Biochemist: A leucine on the target's surface has the binder's third helix gathered around it, while the first helix stretches toward an acidic patch. The target is a PIN domain nuclease from an Acidobacteriota bacterium, possibly just one domain of it.

Target sequence: MFRLISRRIKLSLDTNVLVYVYDLSAGVKCSRAQELTSELWDLRKGVVSTQVLQELYIALRRRLKIPVSIADASGIVRDYFEWEVVINSRDSIIRAAELEARYKISFWDGLILQAAERAGADLMYSEDLSHGQIYGNVKVLNPFTDS

Starting minibinder, 85 residues, our first baseline: MTREERREKKIQELYIFAFKHLMKTIEDNIEYADEESIKEALKIKEDLENYIKNDFKGVEFDVTFSKLQRLRELAIKILEEKKKN

This is the structural model for those sequences.
């Protein structure tokens, strides 16, 4: 699993993977997340939802030990709109609840997963969901298990 | 540019962002820094500015990352001193 991301695979990220890009204290998880996202920027194959970007903004502003300014956090989030960004809707809520019930995951994780489904993402990188498991139409991999 | 060079440039952009963010934090709070912290921060600043000026030629990513982690540690030390006052 040391290969670079395939040019053909559309890939979604959960929030924690994206937050690690900006969290130097995370060590190898930070550098690994930077490698992954830099490749997605190059390949134009990254998918996030408005939920993930909202959570990233809050993490940059409130959760990092040295918080990022409003201007810089806004700029970071603005740049991610060059990716495919899924806007959650009424149908997003219903699908997230179905995934919660079926897989016994949180509603919030279900909401991230359904956004990946709607974008047609083949994979989602997540630290917290089960590595290798398929949720609906999306296979989840933990990008940190081999580090 | 190659695919590898494009990815490297994106990572370098993240390093430049982190560098500027940490230096601004240190500079805005310099009155809470001890002399050893100022001296070390200035040395790291000079190193990172030279890396940027030379387009990171001959500098491994892990070297740059380690210097950024140290700069972060200095910034935190300064902010913790600020909280005591």
């Amino acid at each position: 699993m040391f290969r670079l991301i395939s040019r053909r695979i559309k890939l979604s990220l959960d929030t924690n993977v994206l937050v690690y890009v900006y969290d130097l204290s995370a060590g190898v998880k930070c550098s690994r997340a930077q490698e992954l996202t830099s490749e997605l920027w190059d390949l134009r194959k990254g998918v996030v939802s408005t939920q993930v970007l909202q959570e990233l903004y809050i993490a940059l502003r409130r959760r990092l030990k040295i918080p990022v300014s409003i201007a810089d956090a806004s700029g970071i989030v603005r740049d991610y709109f060059e990716w495919e960004v899924v806007i959650n809707s009424r149908d997003s809520i219903i699908r997230a609840a179905e995934l919660e019930a079926r897989y016994k995951i949180s509603f919030w994780d279900g909401l991230i997963l359904q956004a990946a489904e709607r974008a047609g993402a083949d994979l989602m990188y997540s630290e917290d969901l089960s590595h290798g498991q398929i949720y609906g139409n999306v296979k989840v991999l933990n990008p940190f298990t081999d580090s | 540019m190659t695919r590898e060079e494009r990815r490297e440039k994106k990572i370098q952009e993240l390093y430049i962002f982190a560098f500027k963010h940490l230096m601004k934090t240190i500079e805005d709070n310099i009155e809470y820094a001890d002399e050893e912290s100022i001296k070390e921060a200035l040395k790291i600043k000079e190193d990172l500015e030279n890396y940027i000026k030379n387009d990171f030629k001959g500098v491994e990513f892990d070297v740059t990352f380690s210097k950024l982690q140290r700069l972060r540690e200095l910034a935190i030390k300064i902010l913790e001193e600020k909280k005591k006052n």

Structural biologist: That leucine is the target's Leu24. Nothing here is measured: structures and effects on binding all come from a model.

Biochemist: Can mutating the binder with p.Arg6His and p.Leu14Met be regarded as beneficial?

Structural biologist: No, it is predicted to be detrimental. In the first helix, His6 hydrogen-bonds to target Asp42 where arginine makes a salt bridge. Met14 keeps leucine's contacts with target Val21 and Gln34 but misses Tyr22. Either loss could matter.

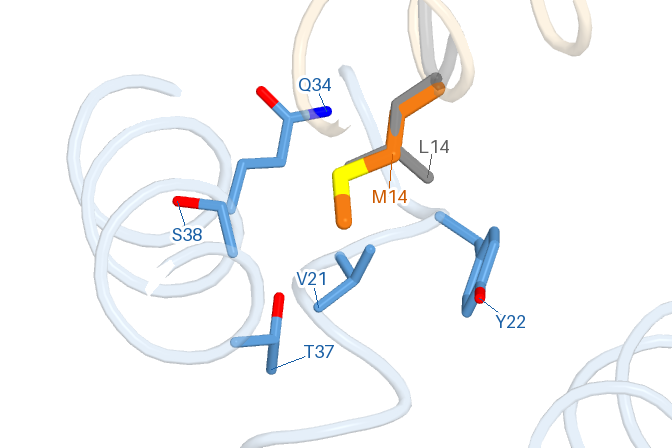
p.Leu14Met near target Val21, Tyr22 and Gln34, with the old side chain gray, the new one orange and target residues blue. The close-ups each come from a single predicted structure, whose polar contacts are dashed; only those that persist from model to model count as bonds in the text.

Biochemist: Tell me if p.Phe17Val with p.Leu68Ile compromises binding.

Structural biologist: Yes, predicted binding is badly compromised, and no reliable placement emerges. In the baseline, Phe17 lies against target Val68, Asp72 and Ile76, while the third helix's Leu68 meets target Leu24. Valine probably cannot span the ring's patch, and both newcomers branch near the backbone, which suits helices less well.

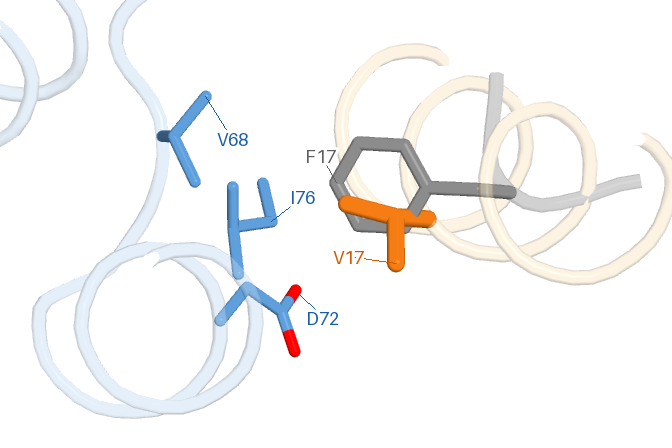
p.Phe17Val beside target Val68, Asp72 and Ile76.

Biochemist: Can a variant with p.Ile11Thr and p.Phe17Arg out-bind the baseline?

Structural biologist: No, it falls far short in the prediction. Thr11 trades packing against target Glu35 and Ser38 for hydrogen bonds to Ser38. Arg17 still touches target Ile76 and pairs with Asp79, but leaves Val68 and Asp72. The new polar bonds apparently cannot replace the lost packing.

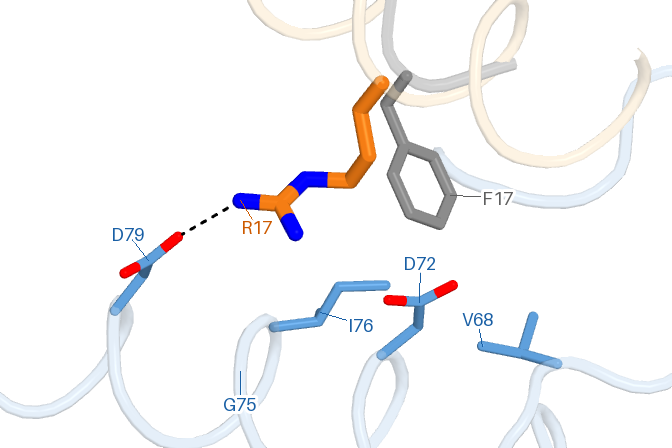
p.Phe17Arg with target Val68, Asp72, Ile76 and Asp79.

Biochemist: Is the step to p.Tyr15Val and p.Leu22Ile beneficial?

Structural biologist: No, it is modelled as highly detrimental, with no dependable docking. Baseline Tyr15 only grazes target Gln34, and Leu22 brushes target Leu24 and Ile66, so contacts explain little. The binder's own helix may suffer.

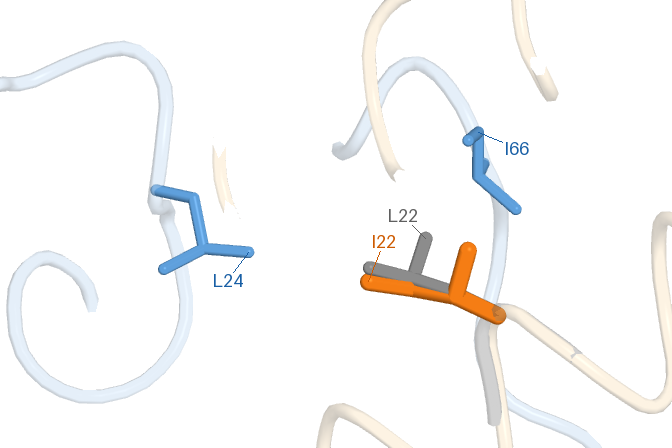
p.Leu22Ile, overlaid on the baseline's pose, near target Leu24 and Ile66.

Biochemist: Do p.Leu14Tyr and p.Ala18Arg compromise binding?

Structural biologist: Yes, severely, by prediction. Tyr14 keeps leucine's partners and adds hydrogen bonds to target Thr37 and Trp41, while Arg18 rests on target Leu24, which alanine hardly reaches. The binder's Arg3 and His21 lose their original hydrogen bonds to the target backbone, so the added bulk may displace the helix.

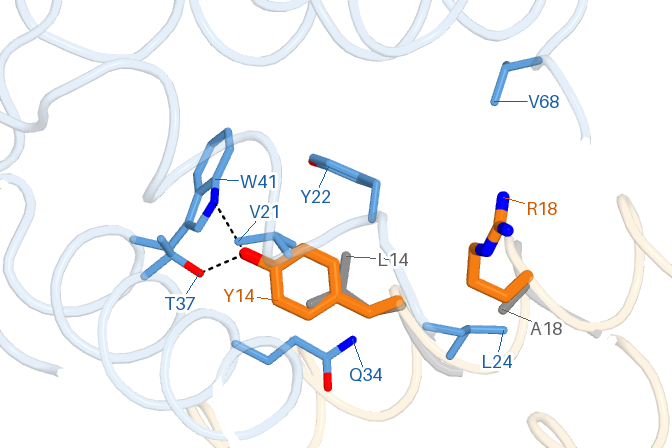
p.Leu14Tyr and p.Ala18Arg among target Tyr22, Leu24, Thr37 and Trp41.

Biochemist: Can p.Leu14Thr with p.Tyr15Ser beat the baseline?

Structural biologist: No, its predicted binding falls well short. Thr14 retains only target Gln34, and Ser15 loses tyrosine's faint touch there. Threonine seems too short and polar to cover the target's hydrophobic Val21 and Tyr22.

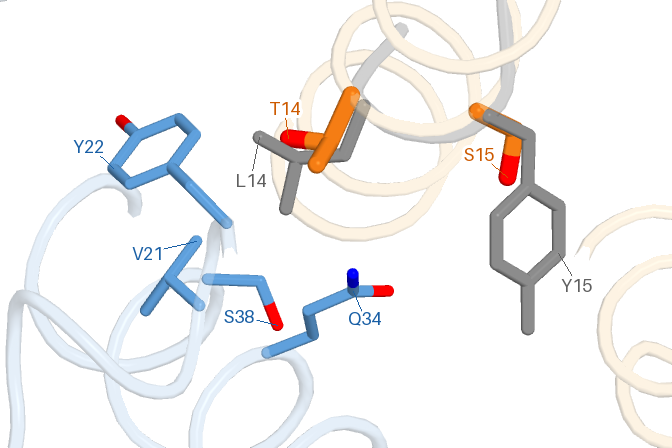
p.Leu14Thr near target Val21, Tyr22 and Gln34.

Biochemist: Would you regard p.Leu14Ile with p.Phe65Leu as beneficial?

Structural biologist: No, the computed effect is strongly detrimental. Ile14 loses target Tyr22, despite being leucine's isomer. In the third helix, Phe65 covers target Leu24, Gly27 and Cys30, whereas Leu65 only skims that area. Shape appears to matter as well as hydrophobicity.

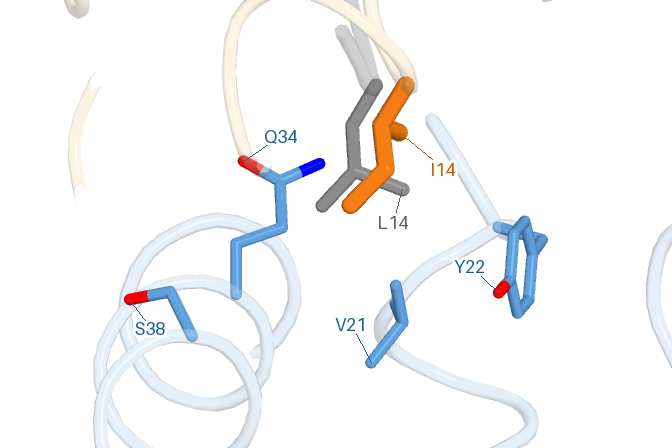
p.Leu14Ile beside target Val21, Tyr22 and Gln34.

Biochemist: Tell me whether p.Arg3Leu with p.Phe65Ile harms binding.

Structural biologist: Yes, the predicted harm is large. Binder Arg3 forms a salt bridge with target Glu39 and a hydrogen bond to the Ile5 backbone; Leu3 merely leans on target Asp42. Ile65 gives up the ring's packing, just brushing target Ser31, and binder Leu68 loses target Leu24. Again, an aliphatic side chain seems a poor substitute for that ring.

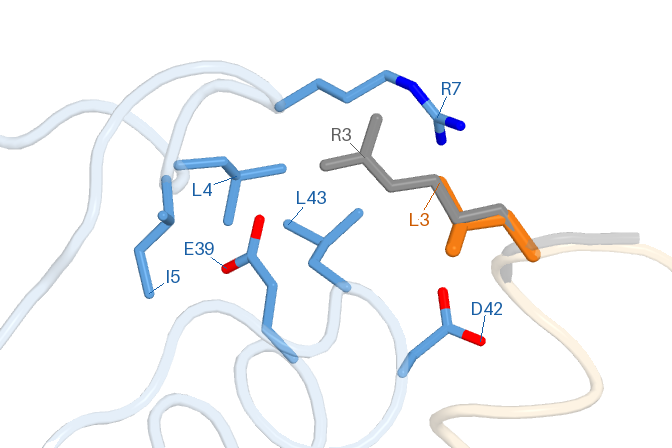
p.Arg3Leu with target Ile5, Glu39 and Asp42.

Biochemist: Can the p.Arg3Tyr and p.Ile11Phe variant out-bind the baseline?

Structural biologist: No, it is expected to fall far behind. Tyr3 replaces the salt bridge to target Glu39 with a hydrogen bond. Phe11 shifts from target Glu35 and Ser38 to Gln34 and Glu35. Distant binder Leu68 loses target Leu24, suggesting the larger rings alter how the binder sits.

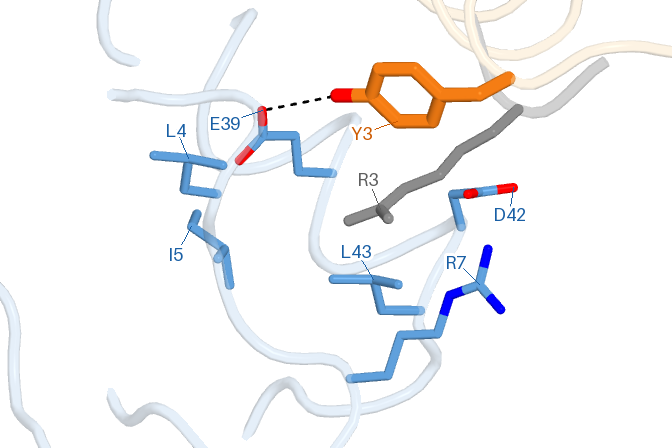
p.Arg3Tyr near target Glu39, Asp42 and Leu43.

Biochemist: Can p.Arg3His with p.Ala41Ile be considered beneficial?

Structural biologist: Yes, it is predicted to be beneficial, and becomes the baseline. His3 nestles against target Glu39, Asp42 and Leu43 and hydrogen-bonds to Asp42. It sacrifices arginine's salt bridge but may relieve repulsion from the target's Arg7. Position 41, in the second helix, has no stable target contact either way, though isoleucine could help internally. Credit cannot be divided.

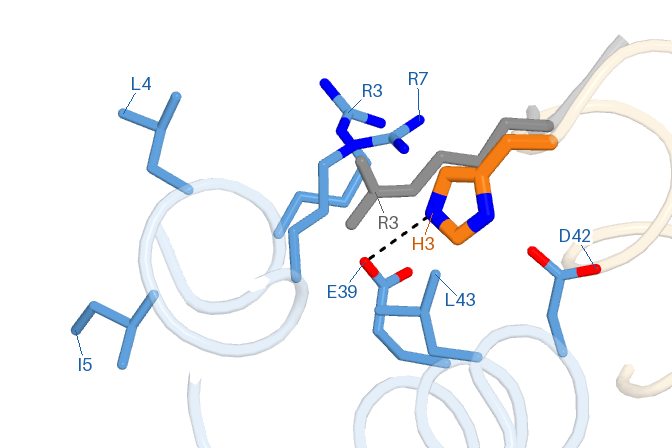
p.Arg3His among target Arg7, Glu39, Asp42 and Leu43.

Biochemist: Do p.Ile11Ser and p.Leu22Tyr compromise binding?

Structural biologist: Yes, drastically in the model, which cannot settle on a bound arrangement. Serine may be too small to replace Ile11 against target Glu35, and tyrosine may fit poorly where Leu22 grazes target Leu24 and Ile66.

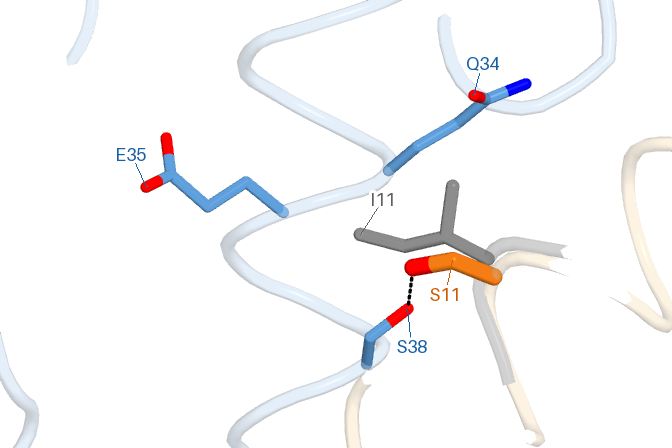
p.Ile11Ser near target Gln34, Glu35 and Ser38.

Biochemist: Can p.His3Leu with p.His21Trp outdo the baseline?

Structural biologist: No, the prediction is a tie, so the baseline stays. Leu3 keeps only target Asp42, without the hydrogen bond. Trp21 spreads over the target loop from Leu64 to Val68, hydrogen-bonding to the Pro67 backbone where histidine uses that of Ile66. A gain may offset a loss, or both may be neutral.

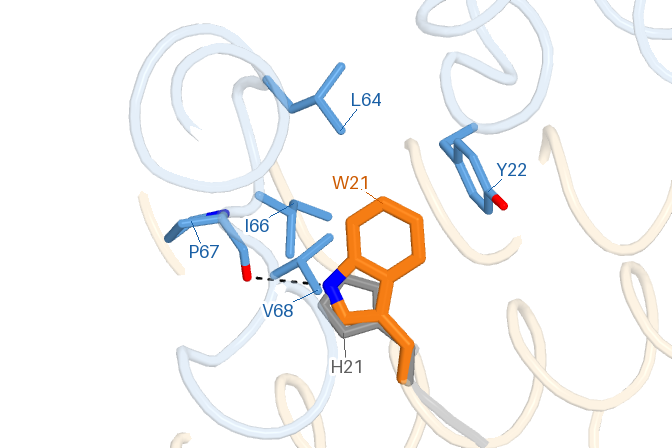
p.His21Trp with target Leu64, Ile66, Pro67 and Val68.

Biochemist: Are p.Gln69Tyr and p.Arg72Glu beneficial?

Structural biologist: No, they are computed to be inconsequential together. In the third helix, Tyr69 swaps a hydrogen bond to the target's Leu24 backbone for packing on Leu24 and Ser25. Glu72, like arginine, touches target Leu24, and it hydrogen-bonds to the Ser25 backbone. Positive charge looks dispensable here.

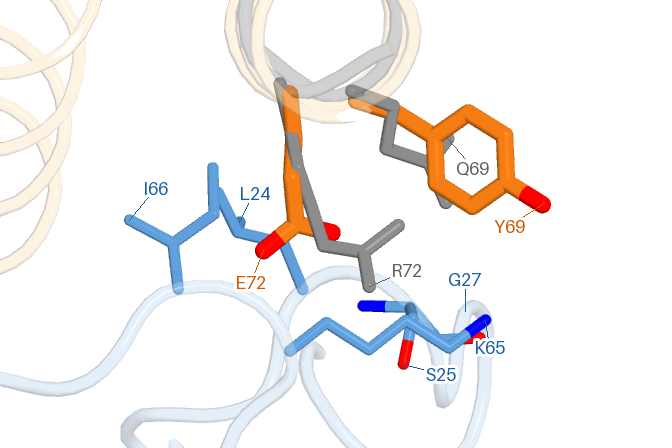
p.Arg72Glu and p.Gln69Tyr beside target Leu24 and Ser25.

Biochemist: Tell me if p.Arg7Tyr with p.Leu68Trp weakens binding.

Structural biologist: Yes, predicted binding suffers greatly, and the binder's position becomes uncertain. Baseline Arg7 runs along target Ser38 and Glu39, and Leu68 sits against target Leu24. Either aromatic replacement might be too bulky.

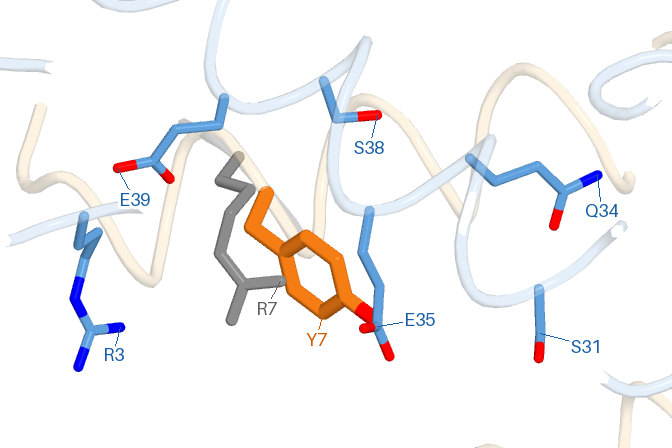
p.Arg7Tyr, superimposed on the baseline's pose, near target Ser38 and Glu39.

Biochemist: Can p.Arg7Met with p.Ile11Arg out-bind the baseline?

Structural biologist: No, it falls short as modelled. Met7 preserves the packing on target Ser38 and Glu39 but removes a positive charge near acidic residues. Arg11 only brushes target Glu35, where isoleucine packs, and forms no salt bridge. Opposite charges nearby evidently guarantee nothing.

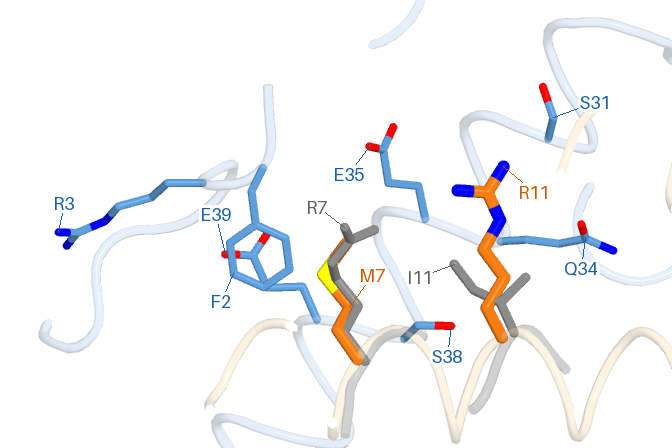
p.Arg7Met and p.Ile11Arg with target Glu35, Ser38 and Glu39.

Biochemist: Do p.His21Asn and p.Arg72Asn benefit engagement of the target?

Structural biologist: Yes, a benefit is predicted, and both enter the baseline. Asn21 loses histidine's hydrogen bond to target Ile66 and scarcely touches that loop. Asn72 stays on target Leu24 and adds a hydrogen bond to Ser25, though binder Gln69 loses its bond to Leu24. Meanwhile, binder Phe17 gains target Tyr22, and binder Leu22 and Ala75 close on target Ile66. Perhaps the shorter side chains together let hydrophobic neighbours settle closer.

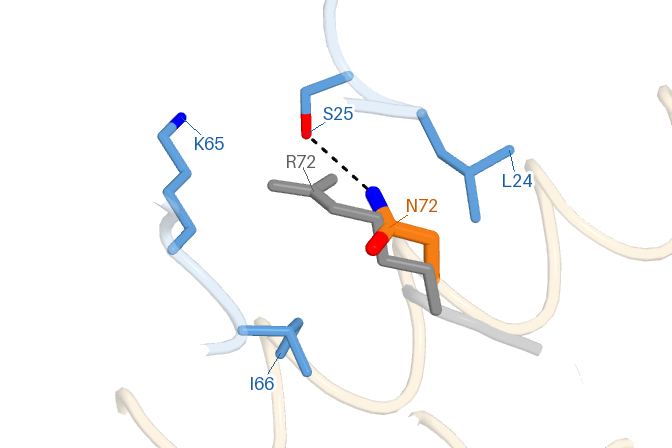
p.Arg72Asn near target Leu24 and Ser25.

Biochemist: Is binding compromised by p.Leu68His and p.Ile76Val?

Structural biologist: Yes, heavily, according to the prediction. His68 still meets target Leu24, and Val76 still meets target Lys65 and Ile66, but one is more polar and the other smaller. They may fit less snugly, since binder Ile11 also loses target Glu35, and Phe17 loses target Tyr22.

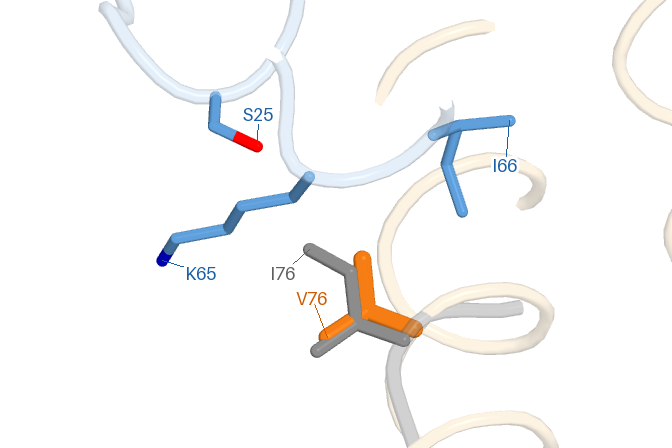
p.Ile76Val beside target Lys65 and Ile66.

Biochemist: Can p.Arg6Leu with p.Leu79Met surpass the baseline?

Structural biologist: No, it is expected to tie, and is not kept. Leu6 touches target Asp42 without the salt bridge, but binder Arg7 takes up that pairing, possibly compensating. In the third helix, Met79 only grazes target Ile66, where leucine packs.

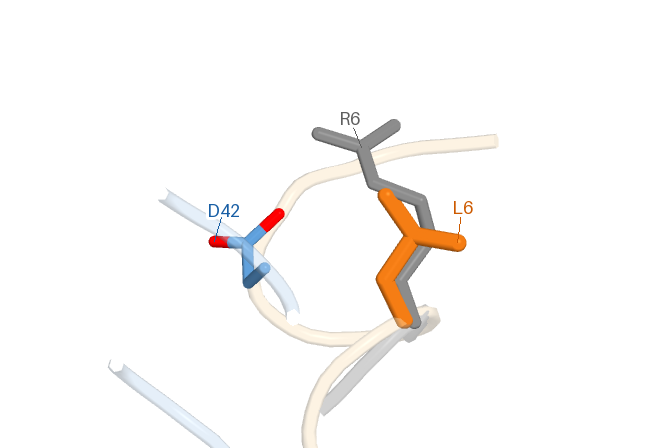
p.Arg6Leu next to target Asp42.

Biochemist: Can p.Lys10Ala with p.Ala75Thr be regarded as beneficial?

Structural biologist: No, the predicted effect is detrimental. Lys10 lies against target Ser38 and Trp41, while Ala10 reaches only Ser38. Thr75 keeps alanine's contact with target Ile66. Losing lysine's long carbon chain against the tryptophan is a plausible cause, though threonine may contribute.

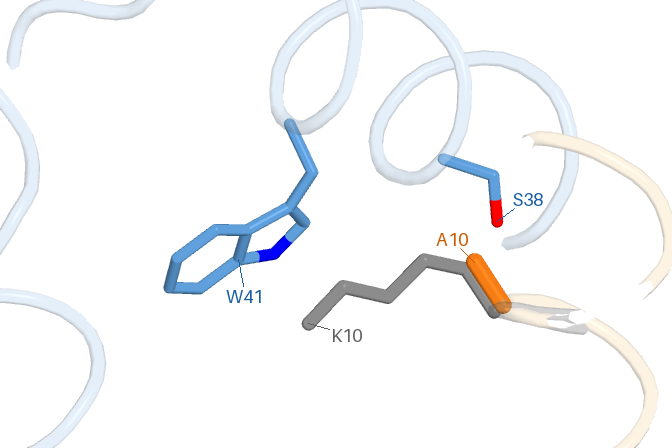
p.Lys10Ala with target Ser38 and Trp41.

Biochemist: Which design comes out best overall?

Structural biologist: The one carrying p.Arg3His, p.His21Asn, p.Ala41Ile and p.Arg72Asn. Its modelled interface is confident, and it is predicted to bind better than the start.

Final sequence: MTHEERREKKIQELYIFAFKNLMKTIEDNIEYADEESIKEILKIKEDLENYIKNDFKGVEFDVTFSKLQRLNELAIKILEEKKKN

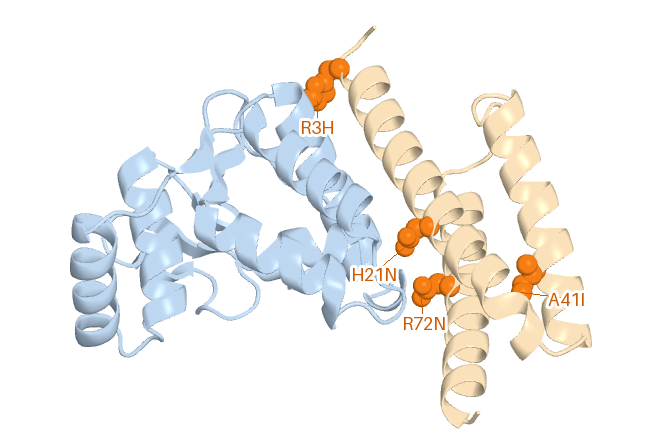
The final complex, with the target pale blue, the binder pale orange and side chains that differ from the start as orange spheres.

Biochemist: So what does this target want from a binder?

Structural biologist: The mutations all come in pairs, so single-position preferences are inferences. The predictions favor a closely fitted hydrophobic core: Leu14 on target Val21 and Tyr22, Phe17 across target Tyr22, Val68 and Ile76, and Phe65 and Leu68 around target Leu24. Binder Leu22, Ala75, Ile76 and Leu79 surround target Ile66, while Ile11 covers target Glu35 and Ser38, and Lys10 reaches target Trp41.

At the edges, they favor histidine at binder position 3 and an arginine nearby for the target's Glu39 and Asp42, plus compact asparagines at 21 and 72, the latter bonding to target Ser25. Positions 6, 21, 69 and 72 appear to allow some variety. They disfavor shrinking the rings at 17 and 65, reshaping the leucines at 14, 22 and 68, replacing Ile11, and trading core packing for extra polar bonds.